Designing a minibinder against a LytTr DNA-binding domain

How can a small protein grip a surface where aromatic rings lie among charged and polar groups? Nonpolar atoms gain from being covered, while polar atoms need compensation for the water they lose. That is the problem posed by this site, formed largely of strands and loops, on a LytTr DNA-binding domain-containing protein from Bacillota.

Target sequence: MRVDMNIAENIKEPYAVIHAGELTPEIAELAREISQFGTGKGIIIGNLDDRKVVINPESIVLIRVVVEKVYIVTDDDTYRVGKRMYELLEILGSGFMQVSKSAAINLKHLESVEPSFNGVMLLHMKNGEKEYISRKFVPQLKKYLGL

Starting binder, 68 residues: DPDELVDLSPEDARLALGMLARGIGLSPEEIVHMRREFRVELIEDGKRARVPRRHADEFRAIIRALAQ

Backbone model:
């Protein structure tokens, strides 16, 4: 993509304009990333014991809600987070998919999917984590996988 | 102790009893398979359900997913 710069003293707040022939998922994601630039709104803080950790979105395997508390699972640790699941999904974008009322996964970390009871499916994550997708969400996952 | 039976929450026990004792949302074959796979103990008089600790997290997850 070509980038043009206009640097002038009369511009008090930076802004961006994206010129494109169509709105693709990639262009929409770029606009979202630009809108979050420098604001801190896209930063995810996890709690591990008494430490606060800046969570790298790419390290996230899945998100779980357990007894109204939200947890982020990575390959190494599980962090409690202060944001609600819907807020996290807004920050993380289309790389993440809700799979039940209480869980969402990072699609890049999905290893396999297999049938389970009554149309529920079992998801195997690359780090060995397991999660179930409820019937309500199965169609969306199948569409993503081209099934 | 991974073989220790742990009690499910009252809400999860209600789901388990509805599915495994009353057959809500599961076929008879699925009920037999699930009870055997997770070694579920149902206590209908007390409206309780127990599972071995090693199965507890997965059993909670699947009955909640089935209920949705």
């Amino acid at each position: 993509m070509r980038v043009d710069m206009n640097i002038a003293e009369n511009i008090k707040e930076p802004y961006a304009v994206i010129h494109a022939g169509e709105l693709t998922p990639e262009i929409a994601e770029l606009a979202r990333e630009i809108s979050q630039f420098g604001t801190g709104k896209g930063i995810i803080i996890g709690n591990l014991d008494d430490r606060k950790v800046v969570i790298n979105p790419e390290s996230i395997v899945l998100i779980r809600v357990v007894v109204e508390k939200v947890y982020i699972v990575t390959d190494d640790d599980t962090y409690r987070v202060g944001k609600r699941m819907y807020e996290l999904l807004e920050i993380l974008g289309s790389g993440f998919m809700q799979v039940s009322k209480s869980a969402a996964i990072n699609l890049k970390h999905l290893e396999s999917v297999e049938p389970s009871f009554n149309g529920v499916m079992l998801l195997h994550m690359k780090n060995g984590e397991k999660e179930y997708i409820s019937r309500k969400f199965v169609p969306q996952l199948k569409k993503y996988l081209g099934l | 102790d991974p073989d220790e039976l742990v009690d499910l929450s009252p809400e999860d026990a209600r789901l388990a009893l509805g599915m495994l004792a009353r057959g809500i949302g599961l076929s008879p074959e699925e009920i037999v398979h699930m009870r055997r796979e997770f070694r579920v103990e149902l206590i209908e008089d007390g409206k309780r359900a127990r599972v071995p600790r090693r199965h507890a997290d997965e059993f909670r997850a699947i009955i909640r997913a089935l209920a949705q």

Nothing here is measured in a laboratory: every structure and outcome is computed. Each candidate is made from the best design so far, called the baseline, and compared with it. All edits are in the binder.

Candidate 1. Ala61Arg changes helix 3. The starting binder cannot be placed reliably on the target, so the alanine's contacts are unknown. Should this be considered a predicted gain-of-binding variant? Result: Yes, it is predicted to gain binding, and it becomes the baseline. Arg61 rests against target Arg64 despite their shared positive charge. Arginines can stack, so packing may outweigh the repulsion.

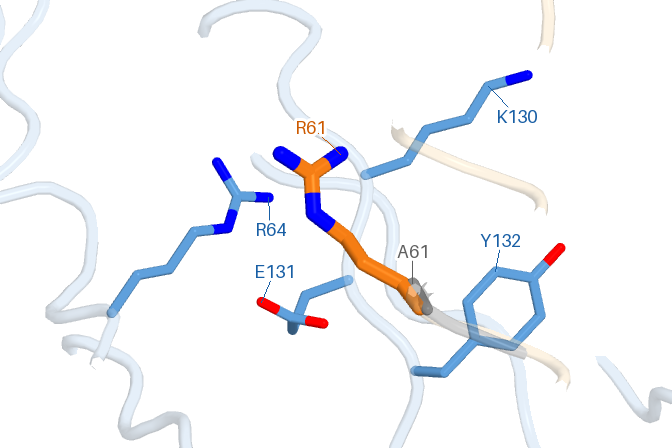
Ala61Arg, with the old side chain in gray, the new one in orange, and target Arg64, Lys130, Glu131 and Tyr132 in blue. In every panel, a dashed line is a polar contact in that particular model; the text counts only contacts that most of the models share.

Candidate 2. Met34 in helix 2 lies against target Phe117, and Ile62 in helix 3 touches target Phe117 and Tyr132. How does Met34Phe/Ile62Trp fare against the baseline? Result: It is predicted to fare far worse, and no reliable complex emerges. The added rings may crowd the target's own, though neither edit can be blamed individually.

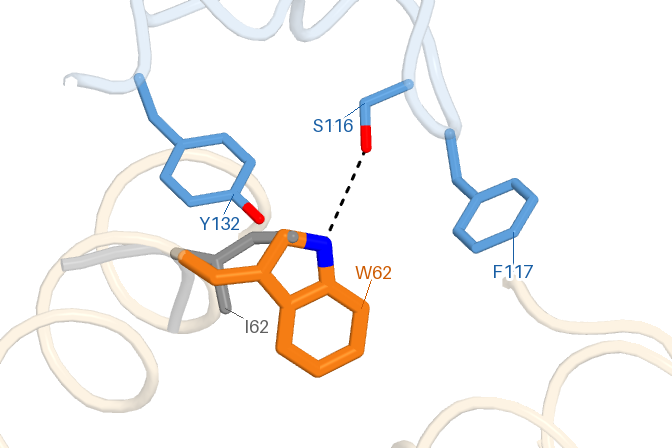
Ile62Trp beside target Ser116, Phe117 and Tyr132.

Candidate 3. His33 in helix 2 touches target Phe117. Gln68, at the binder's tail, contacts target Lys101 and Ser134, hydrogen-bonding to the lysine's backbone and to the serine. Should you expect His33Ala/Gln68Asp to leave binding intact, or change it? Result: Predicted binding changes for the better, and both edits are carried forward. Ala33 still touches target Phe117, while Asp68 keeps both hydrogen bonds and adds contact with target Ser100. A negative charge near the lysine plausibly helps, but the credit belongs to the pair.

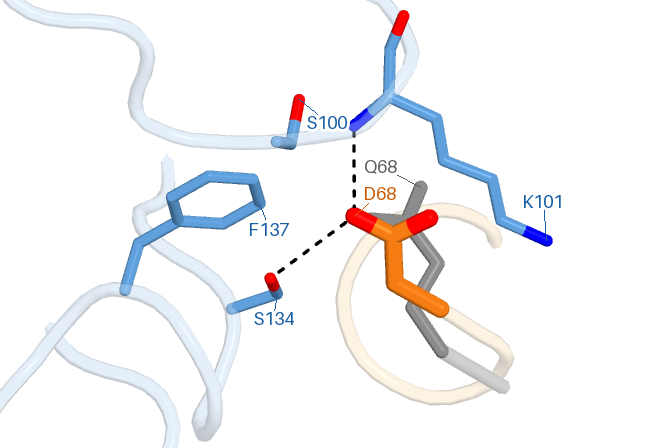
Gln68Asp beside target Ser100, Lys101, Ser134 and Phe137.

Candidate 4. In helix 3, Arg61 meets target Arg64, and Ile62 meets target Phe117 and Tyr132. Does Arg61Tyr/Ile62Trp help or harm binding? Result: It greatly harms predicted binding, leaving the binder's placement uncertain. Trp62 is shared with candidate 2, so its bulk is a suspect, although losing Arg61 may also matter.

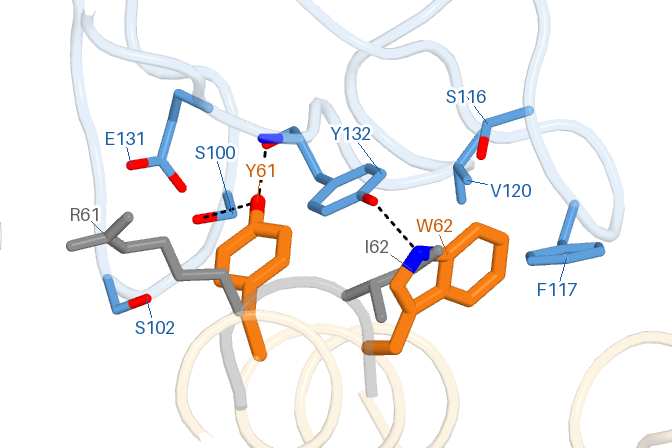
Arg61Tyr/Ile62Trp with target residues including Phe117, Val120 and Tyr132.

Candidate 5. Leu26, in a binder loop, grazes target Phe117 and Asn118, while Ile62 contacts target Phe117 and Tyr132. Imagine a version differing only by Leu26Trp/Ile62Val: how would its affinity compare? Result: Its predicted affinity is lower. Trp26 settles against target Phe117 and Asn118, but Val62 reaches only target Tyr132, which binder Ala65 now also touches. Binder Glu37 and Phe38 replace Glu30 and Ala33 against target Phe117, and binder Gly25 loses its backbone hydrogen bond to target Asn118. The pair seems to shift the whole fit.

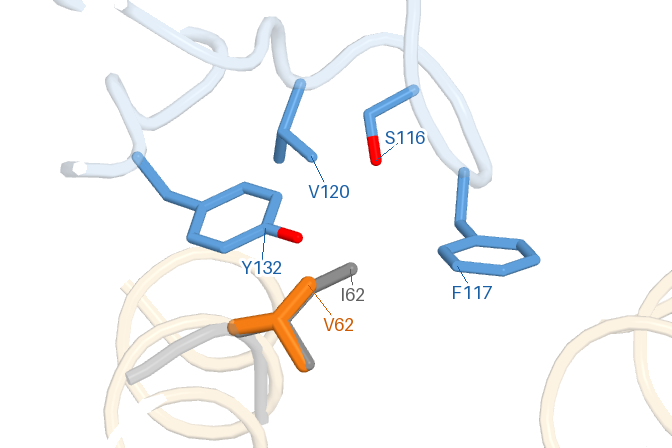
Ile62Val beside target Ser116, Phe117, Val120 and Tyr132.

Candidate 6. Arg61Trp/Ile62Glu replaces the helix 3 arginine beside target Arg64 and the isoleucine against target Phe117 and Tyr132. Claim: this is a better binder than the baseline. Agree or disagree? Result: Disagree; it is predicted to bind far worse, with no dependable bound structure. Burying a carboxylate against aromatic rings is probably costly, and the tryptophan may contribute too.

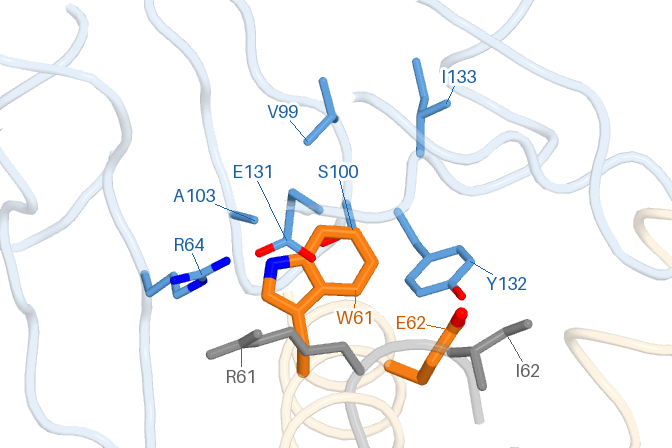
Arg61Trp/Ile62Glu laid onto the earlier design's pose, with target residues including Arg64, Glu131 and Tyr132.

Candidate 7. Ala33 in helix 2 touches target Phe117, and Leu66 in helix 3 touches target Phe117 and Val120. Is Ala33Phe/Leu66Ile a gain-of-binding variant? Result: No, it is predicted to lose binding. Phe33 keeps its partner, but Ile66 instead meets target Asn118 and makes a backbone hydrogen bond to target Arg135. Binder Leu26 gains packing, and Glu30 a hydrogen bond, with that asparagine, while binder Glu58 loses its salt bridge to target Lys130. The new contacts apparently do not repay those lost.

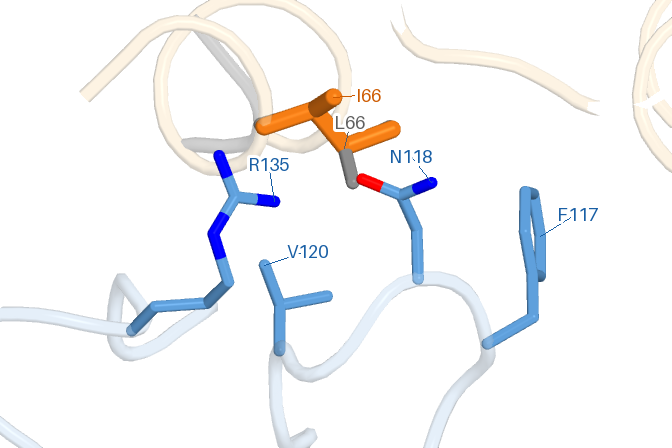
Leu66Ile beside target Phe117, Asn118, Val120 and Arg135.

Candidate 8. Arg61Asp/Asp68Lys reverses two charges, one in helix 3 beside target Arg64 and one at the tail against target Ser100, Lys101 and Ser134. How does it fare? Result: It fares far worse in the prediction, and the binder has no clear docking position. Lys68 may be repelled by target Lys101, and any attraction between Asp61 and target Arg64 fails to rescue the pair.

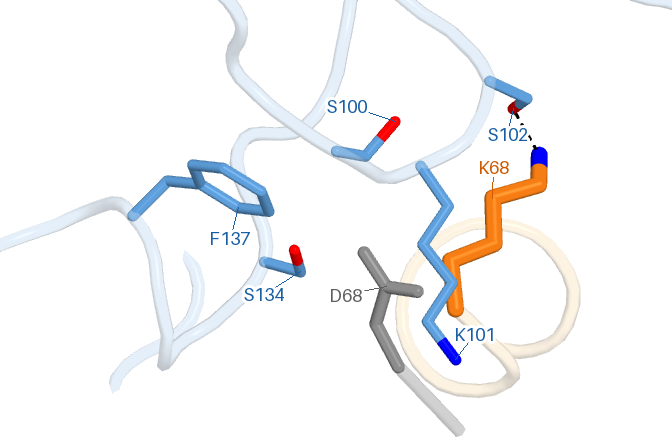
Asp68Lys with target residues including Ser100, Lys101 and Ser134.

Candidate 9. Ile62 in helix 3 sits against target Phe117 and Tyr132. Should you expect Ile62Phe to leave binding intact, or change it? Result: Predicted binding changes greatly for the worse. Phe62 touches both rings, but binder Ala65 loses target Val120, and binder Leu66 trades target Phe117 for Asn118. This single edit suggests that a bulky ring here displaces its neighbours on the helix.

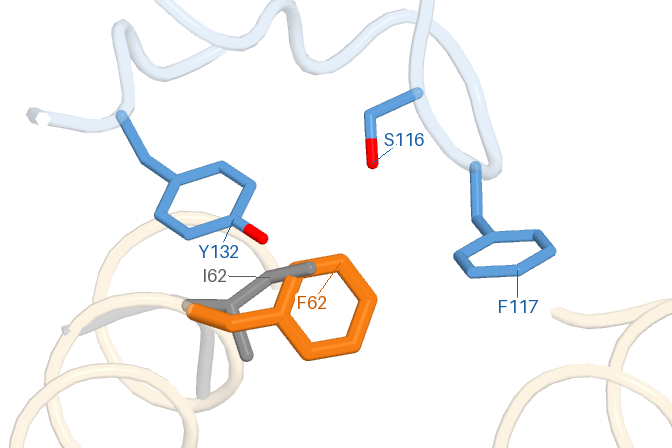
Ile62Phe beside target Ser116, Phe117 and Tyr132.

Candidate 10. The binder's loop residue Leu26 brushes target Phe117 and Asn118, and Glu37 in helix 2 just reaches the same phenylalanine. Does Leu26Tyr/Glu37Trp help or harm? Result: It severely harms computed binding. With no trustworthy complex to inspect, the cause is unclear, though these edge positions may lack room for large rings.

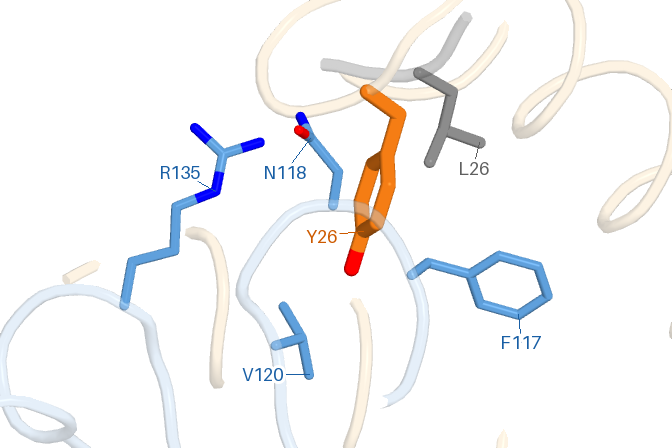
Leu26Tyr beside target Phe117, Asn118, Val120 and Arg135.

Candidate 11. The binder's terminal Asp68 contacts target Ser100 and hydrogen-bonds to target Ser134 and the Lys101 backbone. If Asp68Leu is the only difference, how does affinity compare? Result: Predicted affinity is far lower. Leu68 makes no lasting contact with the target, probably because a hydrocarbon side chain offers this polar patch neither charge nor hydrogen bonds.

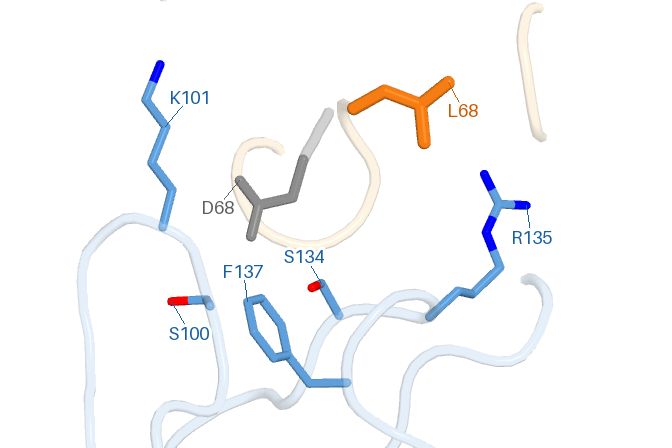
Asp68Leu with target residues including Ser100, Lys101 and Ser134.

Candidate 12. Phe38 in helix 2 skims target Phe117 and Tyr132, while Ala65 in helix 3 nestles against target Val120 and Ser134. Claim: Phe38Asp/Ala65Phe improves on the baseline. Agree or disagree? Result: Disagree; modelled binding is far worse, with no convincing bound arrangement. Phe65 may be too large for its space, or Asp38 may disturb the binder's own packing.

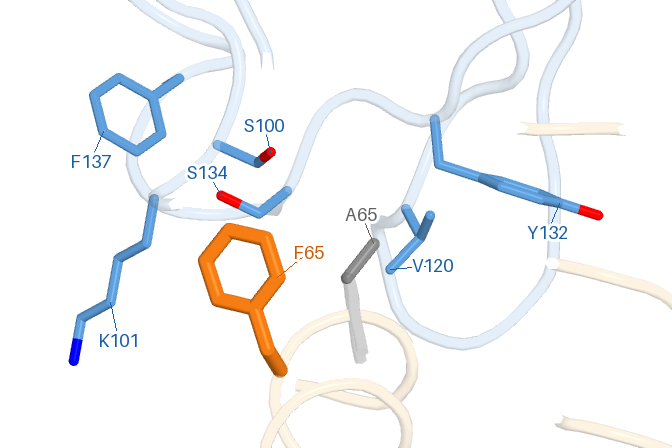
Ala65Phe with target residues including Val120, Tyr132 and Ser134.

Candidate 13. Gly25, in a binder loop, hydrogen-bonds through its backbone to target Asn118. Should Gly25Asn count as a gain-of-binding variant? Result: No, predicted binding is about unchanged, and the baseline keeps glycine. The bond persists, presumably because it needs no side chain, and binder Leu26 makes fuller contact with target Phe117 without evident benefit.

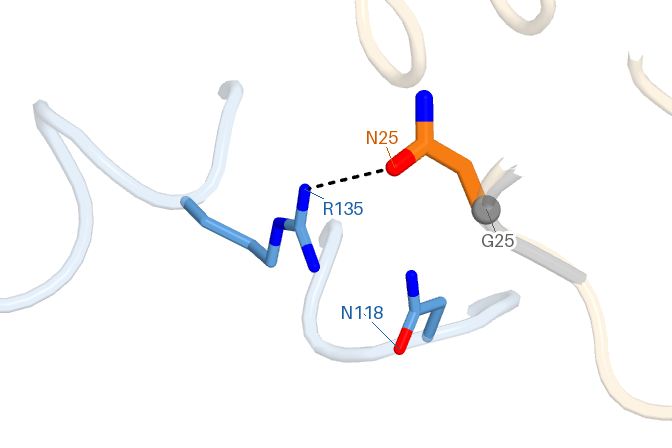
Gly25Asn beside target Asn118 and Arg135.

Candidate 14. Met34 in helix 2 leans on target Phe117. How does Met34Ala fare against the baseline? Result: It is predicted to fare far worse. Ala34 still touches the ring and binder Leu26 joins it, but the salt bridge from binder Glu58 to target Lys130 disappears. Methionine's long, flexible chain may fill the space in a way that keeps the wider interface aligned.

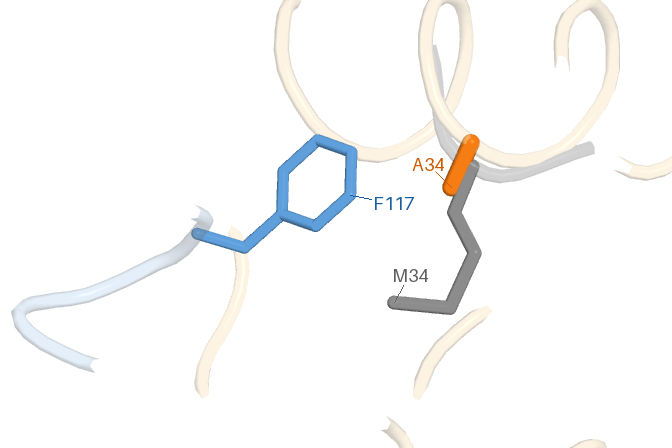
Met34Ala beside target Phe117.

Candidate 15. Glu30 in helix 2 contacts target Phe117 and Asn118, hydrogen-bonding to the latter's backbone, and Arg61 in helix 3 adjoins target Arg64. Will Glu30Asp/Arg61His leave binding intact, or change it? Result: Computed binding changes sharply for the worse. Asp30 keeps the hydrogen bond and ring contact but loses its packing with target Asn118. His61 touches target Arg64 and Tyr132, and binder Ala65 also reaches that tyrosine. Shorter reach at either edited position could be responsible.

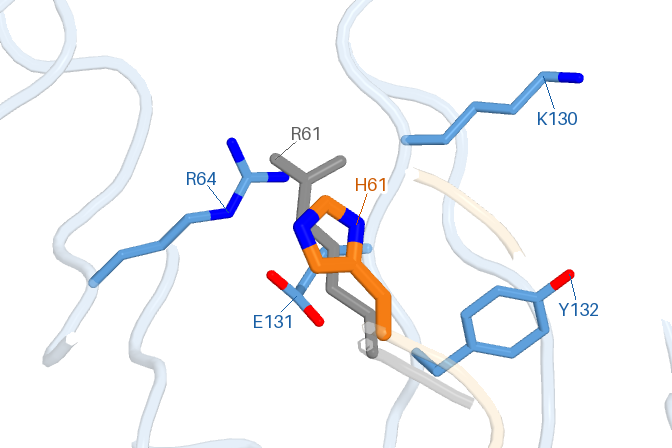
Arg61His beside target Arg64, Lys130, Glu131 and Tyr132.

Candidate 16. Arg61Ala/Asp68Gln restores two starting residues, replacing the arginine against target Arg64 and the aspartate against target Ser100, Lys101 and Ser134. Plainly, does it help or harm? Result: It greatly harms predicted binding. Ala61 touches target Tyr132 instead, and Gln68 keeps its neighbours but lacks the hydrogen bond to target Ser134. This fits candidates 1 and 3 in suggesting that the charged residues are useful, without separating their contributions.

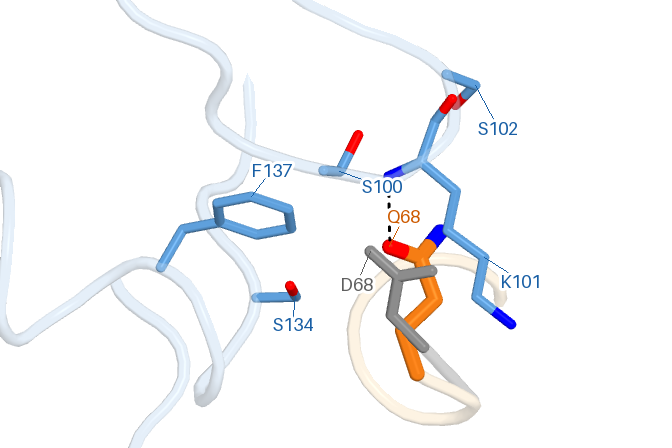
Asp68Gln with target residues including Ser100, Lys101 and Ser134.

Candidate 17. Glu37 in helix 2 lightly contacts target Phe117, and Ile62 in helix 3 rests on target Phe117 and Tyr132. Imagine the baseline with Glu37Gln/Ile62Leu: how would its affinity compare? Result: Predicted affinity is higher, and both edits enter the baseline. Each position keeps its partners, so the contacts do not explain the gain. Leucine's branching may suit the rings better, or removing the charge at position 37 may help.

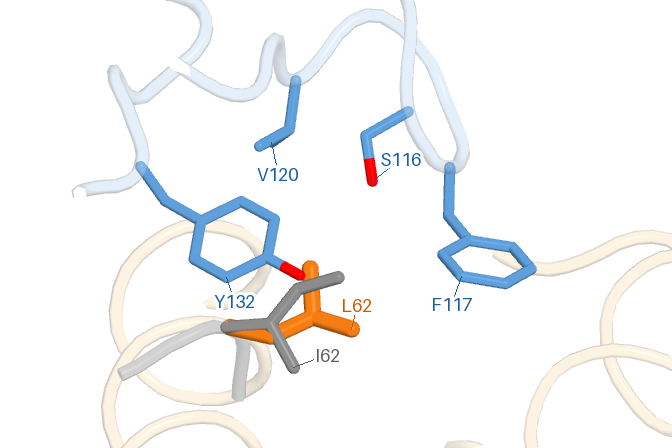
Ile62Leu beside target Ser116, Phe117, Val120 and Tyr132.

Candidate 18. Met34Val/Arg61Lys alters the helix 2 methionine against target Phe117 and the helix 3 arginine against target Arg64. Claim: it binds better than the baseline. Agree or disagree? Result: Disagree; it is predicted to bind far worse. Val34 still touches the ring. Lys61 remains near the like charge of target Arg64 but now lies against target Tyr132 and hydrogen-bonds to the backbone of target Lys130. Valine's shortness and poor fit in helices, or the lost arginine packing, could account for the drop.

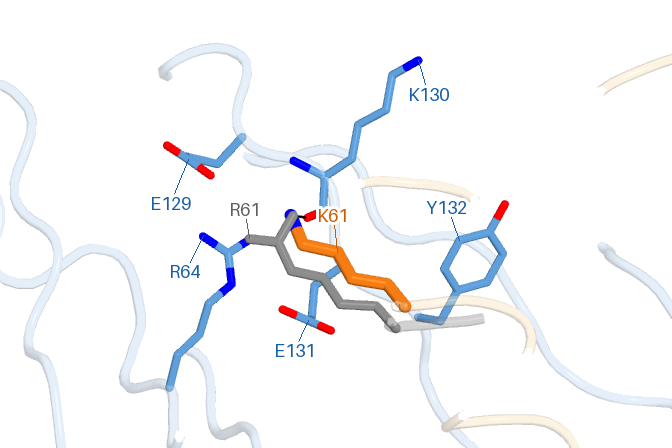
Arg61Lys with target residues including Arg64, Lys130 and Tyr132.

The best design overall is candidate 17. It carries His33Ala/Glu37Gln/Ala61Arg/Ile62Leu/Gln68Asp, has a confidently modelled interface, and is predicted to bind far better than the start.

Final sequence: DPDELVDLSPEDARLALGMLARGIGLSPEEIVAMRRQFRVELIEDGKRARVPRRHADEFRRLIRALAD

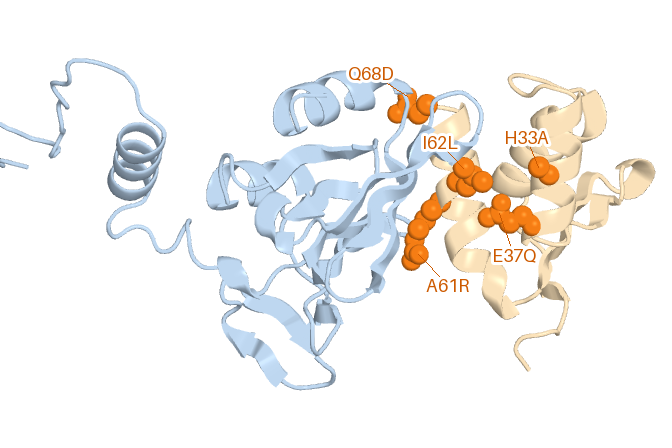
The whole final complex, with the target in pale blue, the binder in pale orange, and side chains that differ from the start as orange spheres.

What does this target want? The predictions favor a close, nonaromatic fit around target Phe117, supplied by binder Ala33, Met34, Leu62 and Leu66. Leu62 also meets target Tyr132, while Leu66 and the small Ala65 cover target Val120. Position 34 does best with a long, flexible side chain, and position 62 with a medium aliphatic one.

Around this core, the predictions favor arginine at binder position 61 against target Arg64, despite the like charges, and aspartate at position 68 near target Lys101, its only remaining partner in the final model. They also favor designs that keep binder Glu30 and the Gly25 backbone hydrogen-bonded to target Asn118, and binder Glu58 paired with target Lys130 and Tyr132.

The clearest things to avoid, each predicted from a single edit, are phenylalanine at binder position 62, alanine at 34 and leucine at 68. Paired edits also caution against a charge at 62 and against large rings elsewhere: every candidate that introduces phenylalanine, tyrosine or tryptophan is predicted to bind worse.